The target is a RidA family protein from Pseudoalteromonas.

Target sequence: MSIEAVQAPLYPPCRVVGDLVFVSGQNAEVNGYIQSDNIVDQTKTIFELLAVTLASAGCSFQDVIKVNGFLHTEDDFEQFNQVYREYFGPQHGSYPARSMALGVLTQKHQQNKALIEIELVAQKRA

Starting minibinder sequence: MLTSEESAEIIVAKMKELAESGRYTNEDEIIEELEKFVSSNDELKKKLGRIARLIVEVVRMYLASQ

Predicted structure:
Amino acid sequence: MSIEAVQAPLYPPCRVVGDLVFVSGQNAEVNGYIQSDNIVDQTKTIFELLAVTLASAGCSFQDVIKVNGFLHTEDDFEQFNQVYREYFGPQHGSYPARSMALGVLTQKHQQNKALIEIELVAQKRA
Amino acid sequence: MLTSEESAEIIVAKMKELAESGRYTNEDEIIEELEKFVSSNDELKKKLGRIARLIVEVVRMYLASQ
Repeated sequence: MSIEAVQAPLYPPCRVVGDLVFVSGQNAEVNGYIQSDNIVDQTKTIFELLAVTLASAGCSFQDVIKVNGFLHTEDDFEQFNQVYREYFGPQHGSYPARSMALGVLTQKHQQNKALIEIELVAQKRA
Repeated sequence: MLTSEESAEIIVAKMKELAESGRYTNEDEIIEELEKFVSSNDELKKKLGRIARLIVEVVRMYLASQ
């Protein structure tokens, strides 16, 4: 008999240290499942979730100073970047540093096809 | 026609209001009231299915930091 429902999560949505906010890696999982198998939908879902985590720490995408992305296949990179440009870039007033790891087996890819995972660092405004 | 950021800000502001009100003794009461608030707004409730699990985690994280 499984009691998995009573286990606490291993990590929070984010940690705040001083004015820095370290956001846990986020994939497009909703209620234990990833609803779409395409990169555009998954990336948009991730940014929707990240907006909530950032807001909980008093931040928005304008406050993001670093993005780390983990992409399963390099074939998705151009479409990922098309969504990414809706949120970040010189034209948006938020232009964080970025690192991308491509060709990565994401945490839950084999079981629920996570194509992308994103973590952020934000800095609260003074 | 709320953006993801606008929706997040509204939901989180309500969560903080509920947590700071002094009316609730546990997280389940706050989560329940927050879900009622989101469900009562046509634009926000469209997002509820996608963000409900994260809302619970955010409420728990916020209360632990108080």

All structures here, and the effects of all substitutions, are computed rather than measured.

The binder's R53, on helix 3, rests against the target's N31. After R53→N, is the binder predicted to hold on more or less avidly? Less avidly, it seems, so the starting design remains the current lead. N53 only grazes the target's N31, probably because the shorter side chain struggles to reach that loop in this pose.

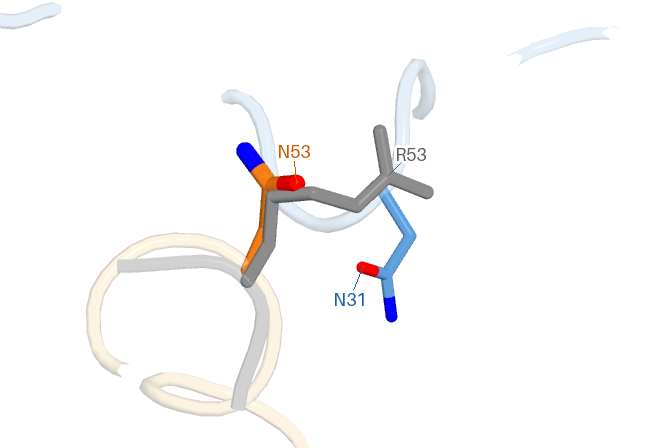
R53→N beside the target's N31, with the old side chain in gray, the new one in orange and target residues in blue. These views use one predicted model apiece and draw its polar contacts as dashes; some don't hold up in repeat predictions, and the text doesn't count them.

The binder's V12, on helix 1, meets the target's A55 and S56, while its E57, on helix 3, meets the target's P13. Assume V12→H/E57→V is introduced: is binding predicted to drop? Yes, steeply. No reliable pose emerges. Histidine may be too bulky so close to the target's helix, but either substitution could be responsible.

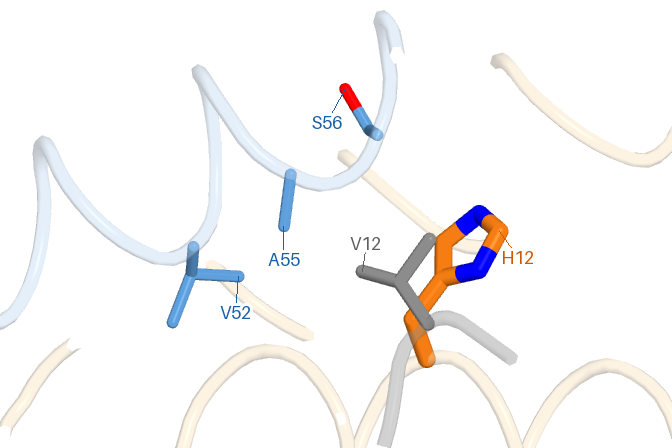
V12→H with the target's V52, A55 and S56.

On binder helix 3, R50 lies against the target's V30 and forms a salt bridge with its E48. Does R50→E weaken the interaction? Yes, the modelled interaction weakens. E50 merely brushes the target's Q35, and the pose shifts, drawing the binder's L54 off the target's P13 and V52. A negative charge facing the target's E48 plausibly turns attraction into repulsion.

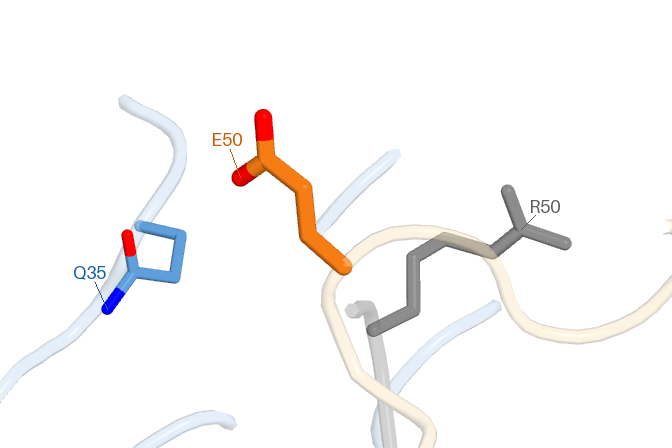
R50→E near the target's Q35, with the old binder laid onto the new pose.

Farther along helix 3, the binder's M61 nestles against the target's P12, P13 and C14. Does M61→F make this a weaker binder? Yes, a far weaker one by prediction. The binder can no longer be placed with confidence. Flexible methionine may follow the contours of this patch in a way that a rigid ring cannot.

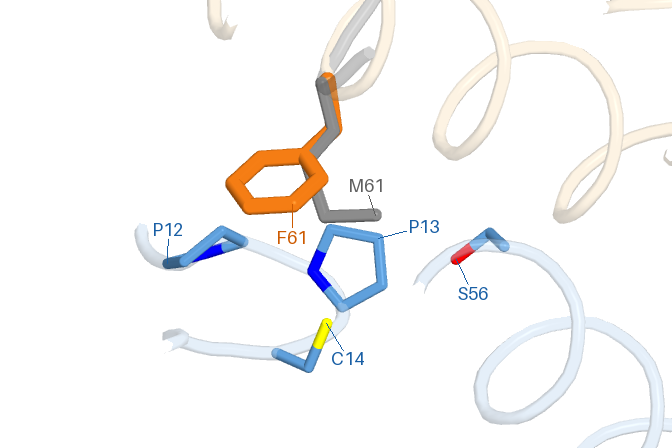
M61→F with the target's P12, P13, C14 and S56.

The binder's E9, on helix 1, just skims the target's A55 and S60. Is E9→Q positive, negative or null for predicted affinity? Null, most likely, and it is not kept. Q9 makes a hydrogen bond to the backbone of the target's C59, but such a bond may do little more than replace one with water.

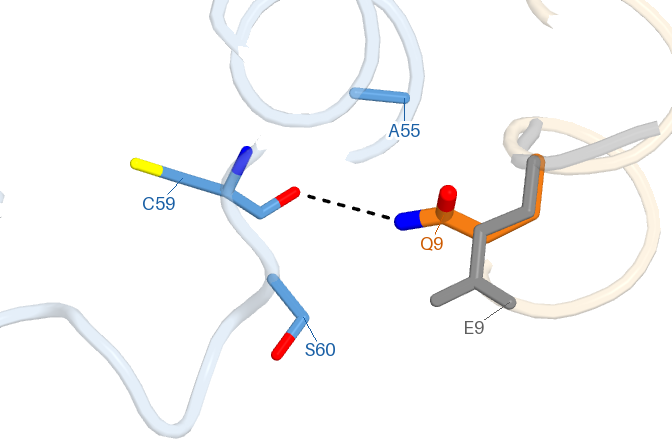
E9→Q with the target's A55, C59 and S60.

Another round trims that same lightly engaged glutamate with E9→A. In which direction is affinity expected to shift? Neither, and the starting design stays. A9 skims the target's A55, while the binder's R53 gains a salt bridge to the target's E29. Position 9 seems to contribute little, whether charged, polar or small.

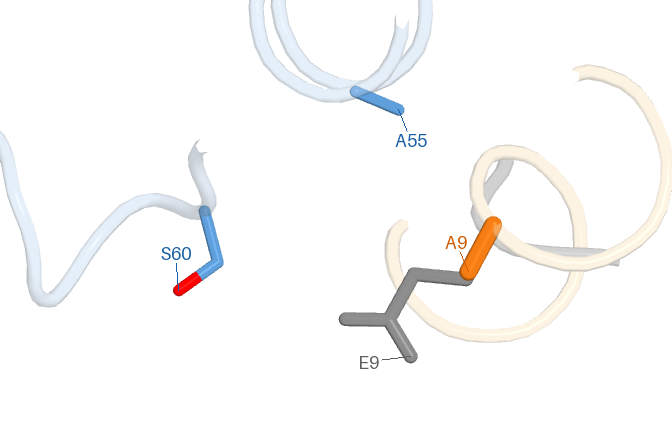
E9→A with the target's A55 and S60.

The binder's A8, on helix 1, sits against A51 and V52 in the target's helix. After A8→V, is modelled binding more or less avid? Much less avid, it seems. There is no trustworthy pose to inspect, but the likely problem is room: a branched valine could wedge apart helices that fit closely around alanine.

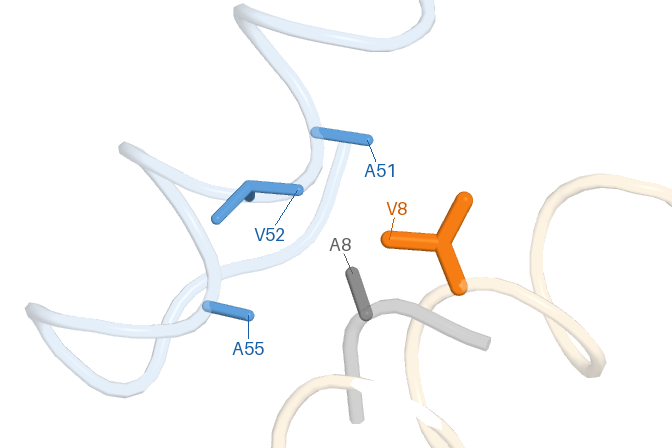
A8→V with the target's A51, V52 and A55.

Assume A8→G/K47→R is introduced, removing that alanine's methyl group and replacing a helix 3 lysine that forms a salt bridge with the target's E48. Is binding predicted to drop? Yes, it is. R47 keeps the bridge and leans on the target's E48, while G8 hardly reaches its V52 and A55. Glycine may leave a gap and loosen the helix, though this round cannot separate the two changes.

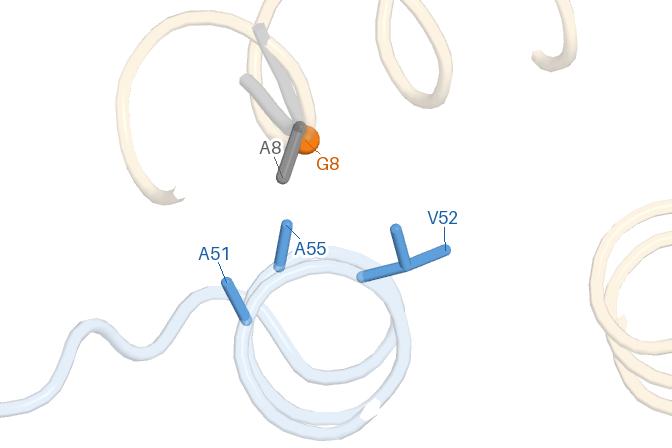
A8→G with the target's A51, V52 and A55.

The binder's L54, on helix 3, contacts the target's P13, L49 and V52, while its E9 skims the target's A55 and S60. Does E9→Q/L54→K weaken the interaction? No, the computed interaction tightens, and this design becomes the current lead.

K54 still touches the target's V52 and adds a hydrogen bond to its Q26, while Q9 has no steady partner. Elsewhere, the binder's Y62 bonds to the backbone of the target's S56, and the binder's E5 lets go of the target's F61. Since E9→Q alone changes little, lysine is the likelier cause, perhaps because its carbon chain can lie on a nonpolar surface while its tip reaches a polar partner.

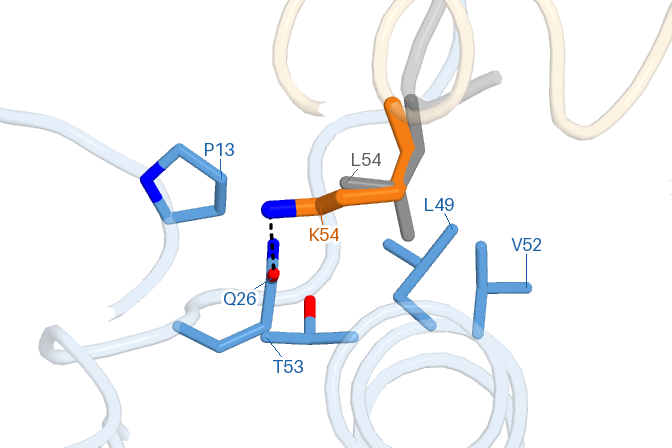
L54→K with the target's P13, Q26, L49, V52 and T53.

On helix 3 of the current lead, I51 touches the target's V52 and R53 forms a salt bridge with the target's E29. Does I51→Y/R53→N make this a weaker binder? No, a stronger one is predicted, and both substitutions are carried forward.

Y51 spreads across the target's V30, E48 and L49 and hydrogen bonds to that glutamate. N53 settles against the target's N31, with hydrogen bonding that includes the backbone. The binder's E5 regains its bond to the target's F61, though the binder's K47 loses its salt bridge. R53→N fares worse alone in the starting design, so its value probably depends on neighbors such as Y51 and K54, or else their benefit outweighs its cost.

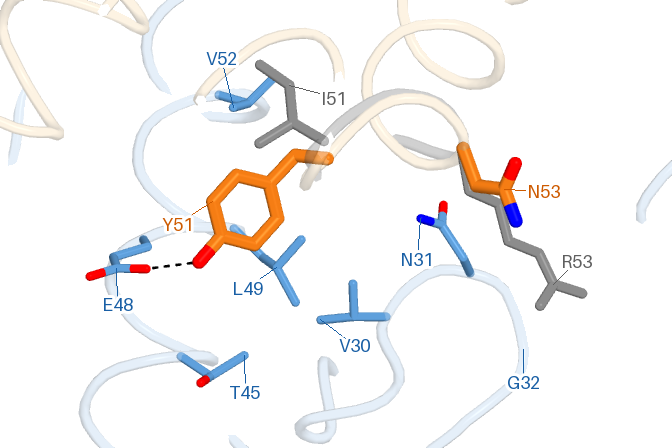
I51→Y/R53→N with target residues including V30, N31, E48, L49 and V52.

Y51→I/N53→V puts branched, nonpolar side chains in place of those binder residues bonding to the target's E48 and N31. Is that positive, negative or null for predicted affinity? Negative, most likely. I51 contacts the target's E48, L49 and V52, and V53 contacts the target's V30, but neither keeps the hydrogen bonds. Nonpolar contact alone appears to be a poor replacement here.

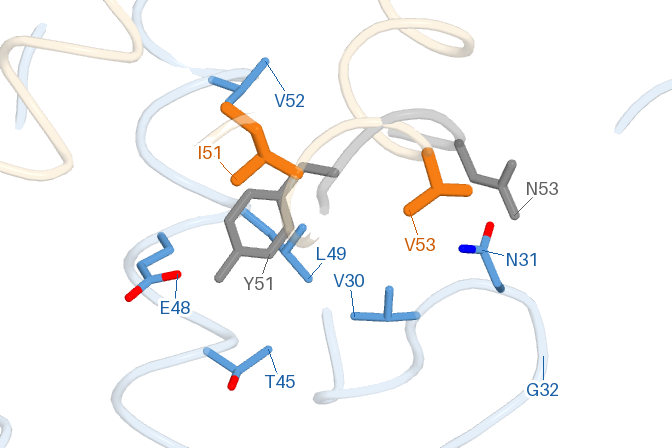
Y51→I/N53→V with target residues including V30, N31, E48, L49 and V52.

On helix 1, the binder's E5 lies against the target's F61 and hydrogen bonds to its backbone. Which way is E5→R expected to shift affinity? Downward, and by a lot. R5 finds no lasting contact, and the binder's Q9 loses the hold it has in the current lead on the target's A55 and C59. Glutamate can accept a hydrogen bond from a backbone NH, whereas arginine's side chain cannot, which may explain the loss.

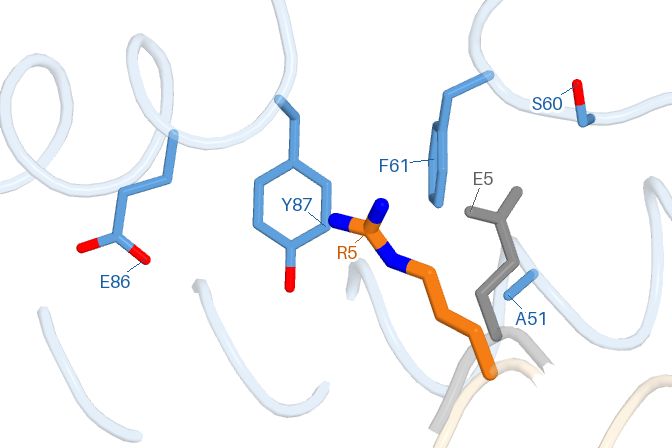
E5→R with the target's A51, S60, F61, E86 and Y87.

The binder's I55, on helix 3, scarcely reaches the target's V52. After I55→F, is predicted binding more or less avid? More avid, it seems, and F55 joins the current lead. The ring sits against the target's V52, although the binder's R50 loses a hydrogen bond to the target's T45. The larger hydrophobic side chain probably fills space that isoleucine leaves open.

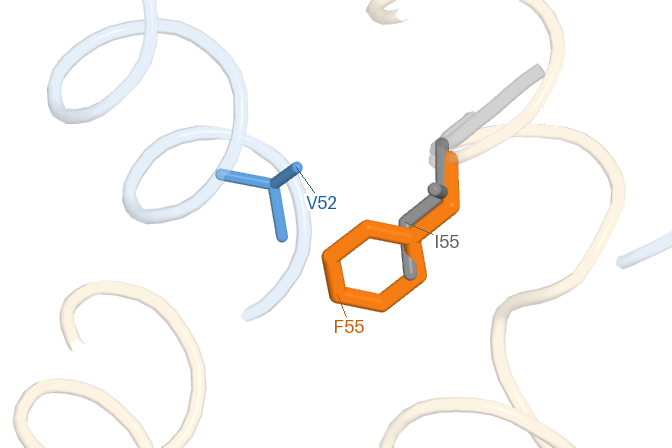
I55→F with the target's V52.

Near the start of binder helix 1, S4 touches the target's E48. Assume S4→A is introduced: is binding predicted to drop? No, it is predicted to stay level, and serine is retained. A4 makes the same contact, suggesting that the hydroxyl is dispensable. Gains around the target's T45 and E48 may offset the binder's K16 losing its grip on the target's A55 and S56.

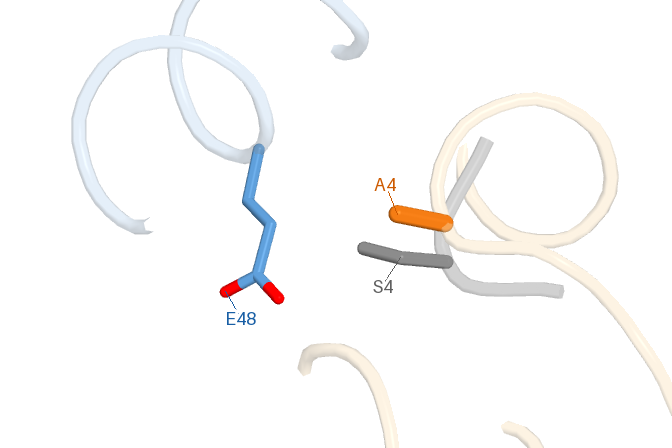
S4→A with the target's E48.

On binder helix 1, S7 has no steady partner, while K16 hydrogen bonds to the backbone of the target's A55 and S56. Does S7→K/K16→R weaken the interaction? Yes, according to the prediction. K7 is also unengaged, and R16 only brushes the target's A55, S56 and G58. Arginine's broad tip may fit this backbone less well than lysine's compact one, though an effect of K7 cannot be excluded.

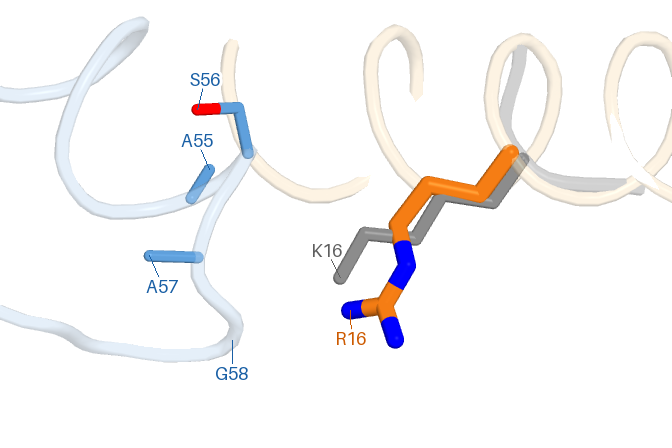
K16→R with the target's A55, S56, A57 and G58.

On binder helix 3, K47 now hydrogen bonds to the backbone of the target's E48, and E57 rests on the target's P13. Does K47→R/E57→A make this a weaker binder? Yes, it is modelled as weaker, and the current lead stands. R47 forms a salt bridge with the target's E48, but the binder's A57 nearly loses the target's P13, and the binder's V58 leaves the target's V52. The lost packing may outweigh the new charge pair, though neither substitution is tested alone.

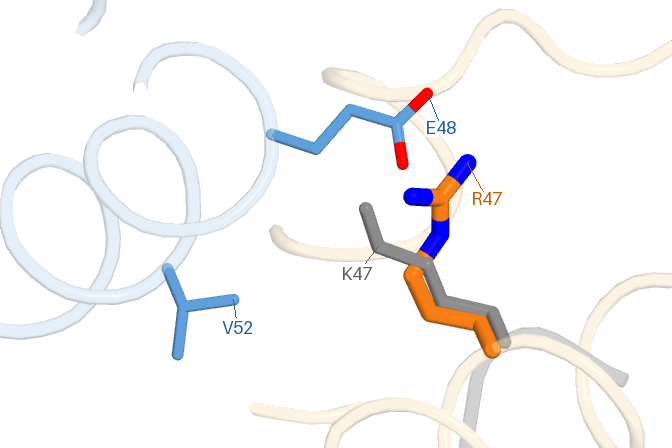
K47→R with the target's E48 and V52.

The best design overall carries E9→Q/I51→Y/R53→N/L54→K/I55→F. It is predicted to bind far better than the starting design, and its interface is modelled with confidence.

Final sequence: MLTSEESAQIIVAKMKELAESGRYTNEDEIIEELEKFVSSNDELKKKLGRYANKFVEVVRMYLASQ

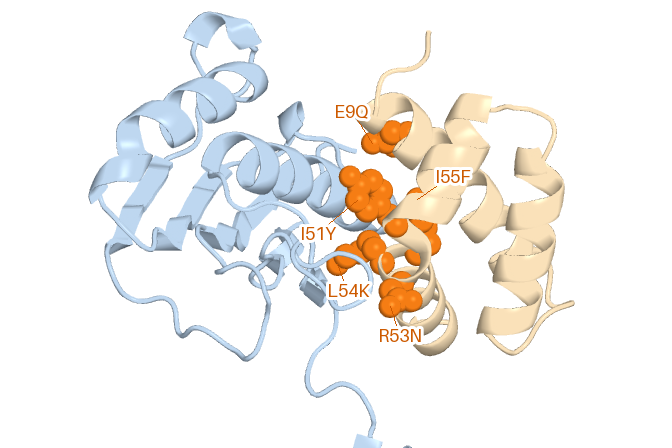
The whole final complex, with the target in pale blue, the binder in pale orange and side chains that differ from the start as orange spheres.

The predictions favor a binder whose helices 1 and 3 cover the target's helix from E48 to S56 and reach the loops beside it. On binder helix 1, that means glutamate at 5 for the backbone of the target's F61, and a small alanine at 8 against the target's A51 and V52. Paired substitutions also suggest keeping valine at 12 and lysine at 16, while positions 4 and 9 tolerate the changes tried.

On binder helix 3, they favor aromatic rings at 51 and 55, over the target's V30, L49 and V52, and a flexible methionine at 61 beside the target's prolines. Hydrogen bonds complement that packing, with the binder's Y51, N53 and K54 reaching the target's E48, N31 and Q26, respectively, although N53 is favored only in combination.

The single binder changes to avoid are arginine at 5, valine at 8, glutamate at 50 and phenylalanine at 61. Paired changes that strip the hydrogen bonds from 51 and 53, put glycine at 8, replace E57, or swap K16 or K47 for arginine are also predicted to weaken binding.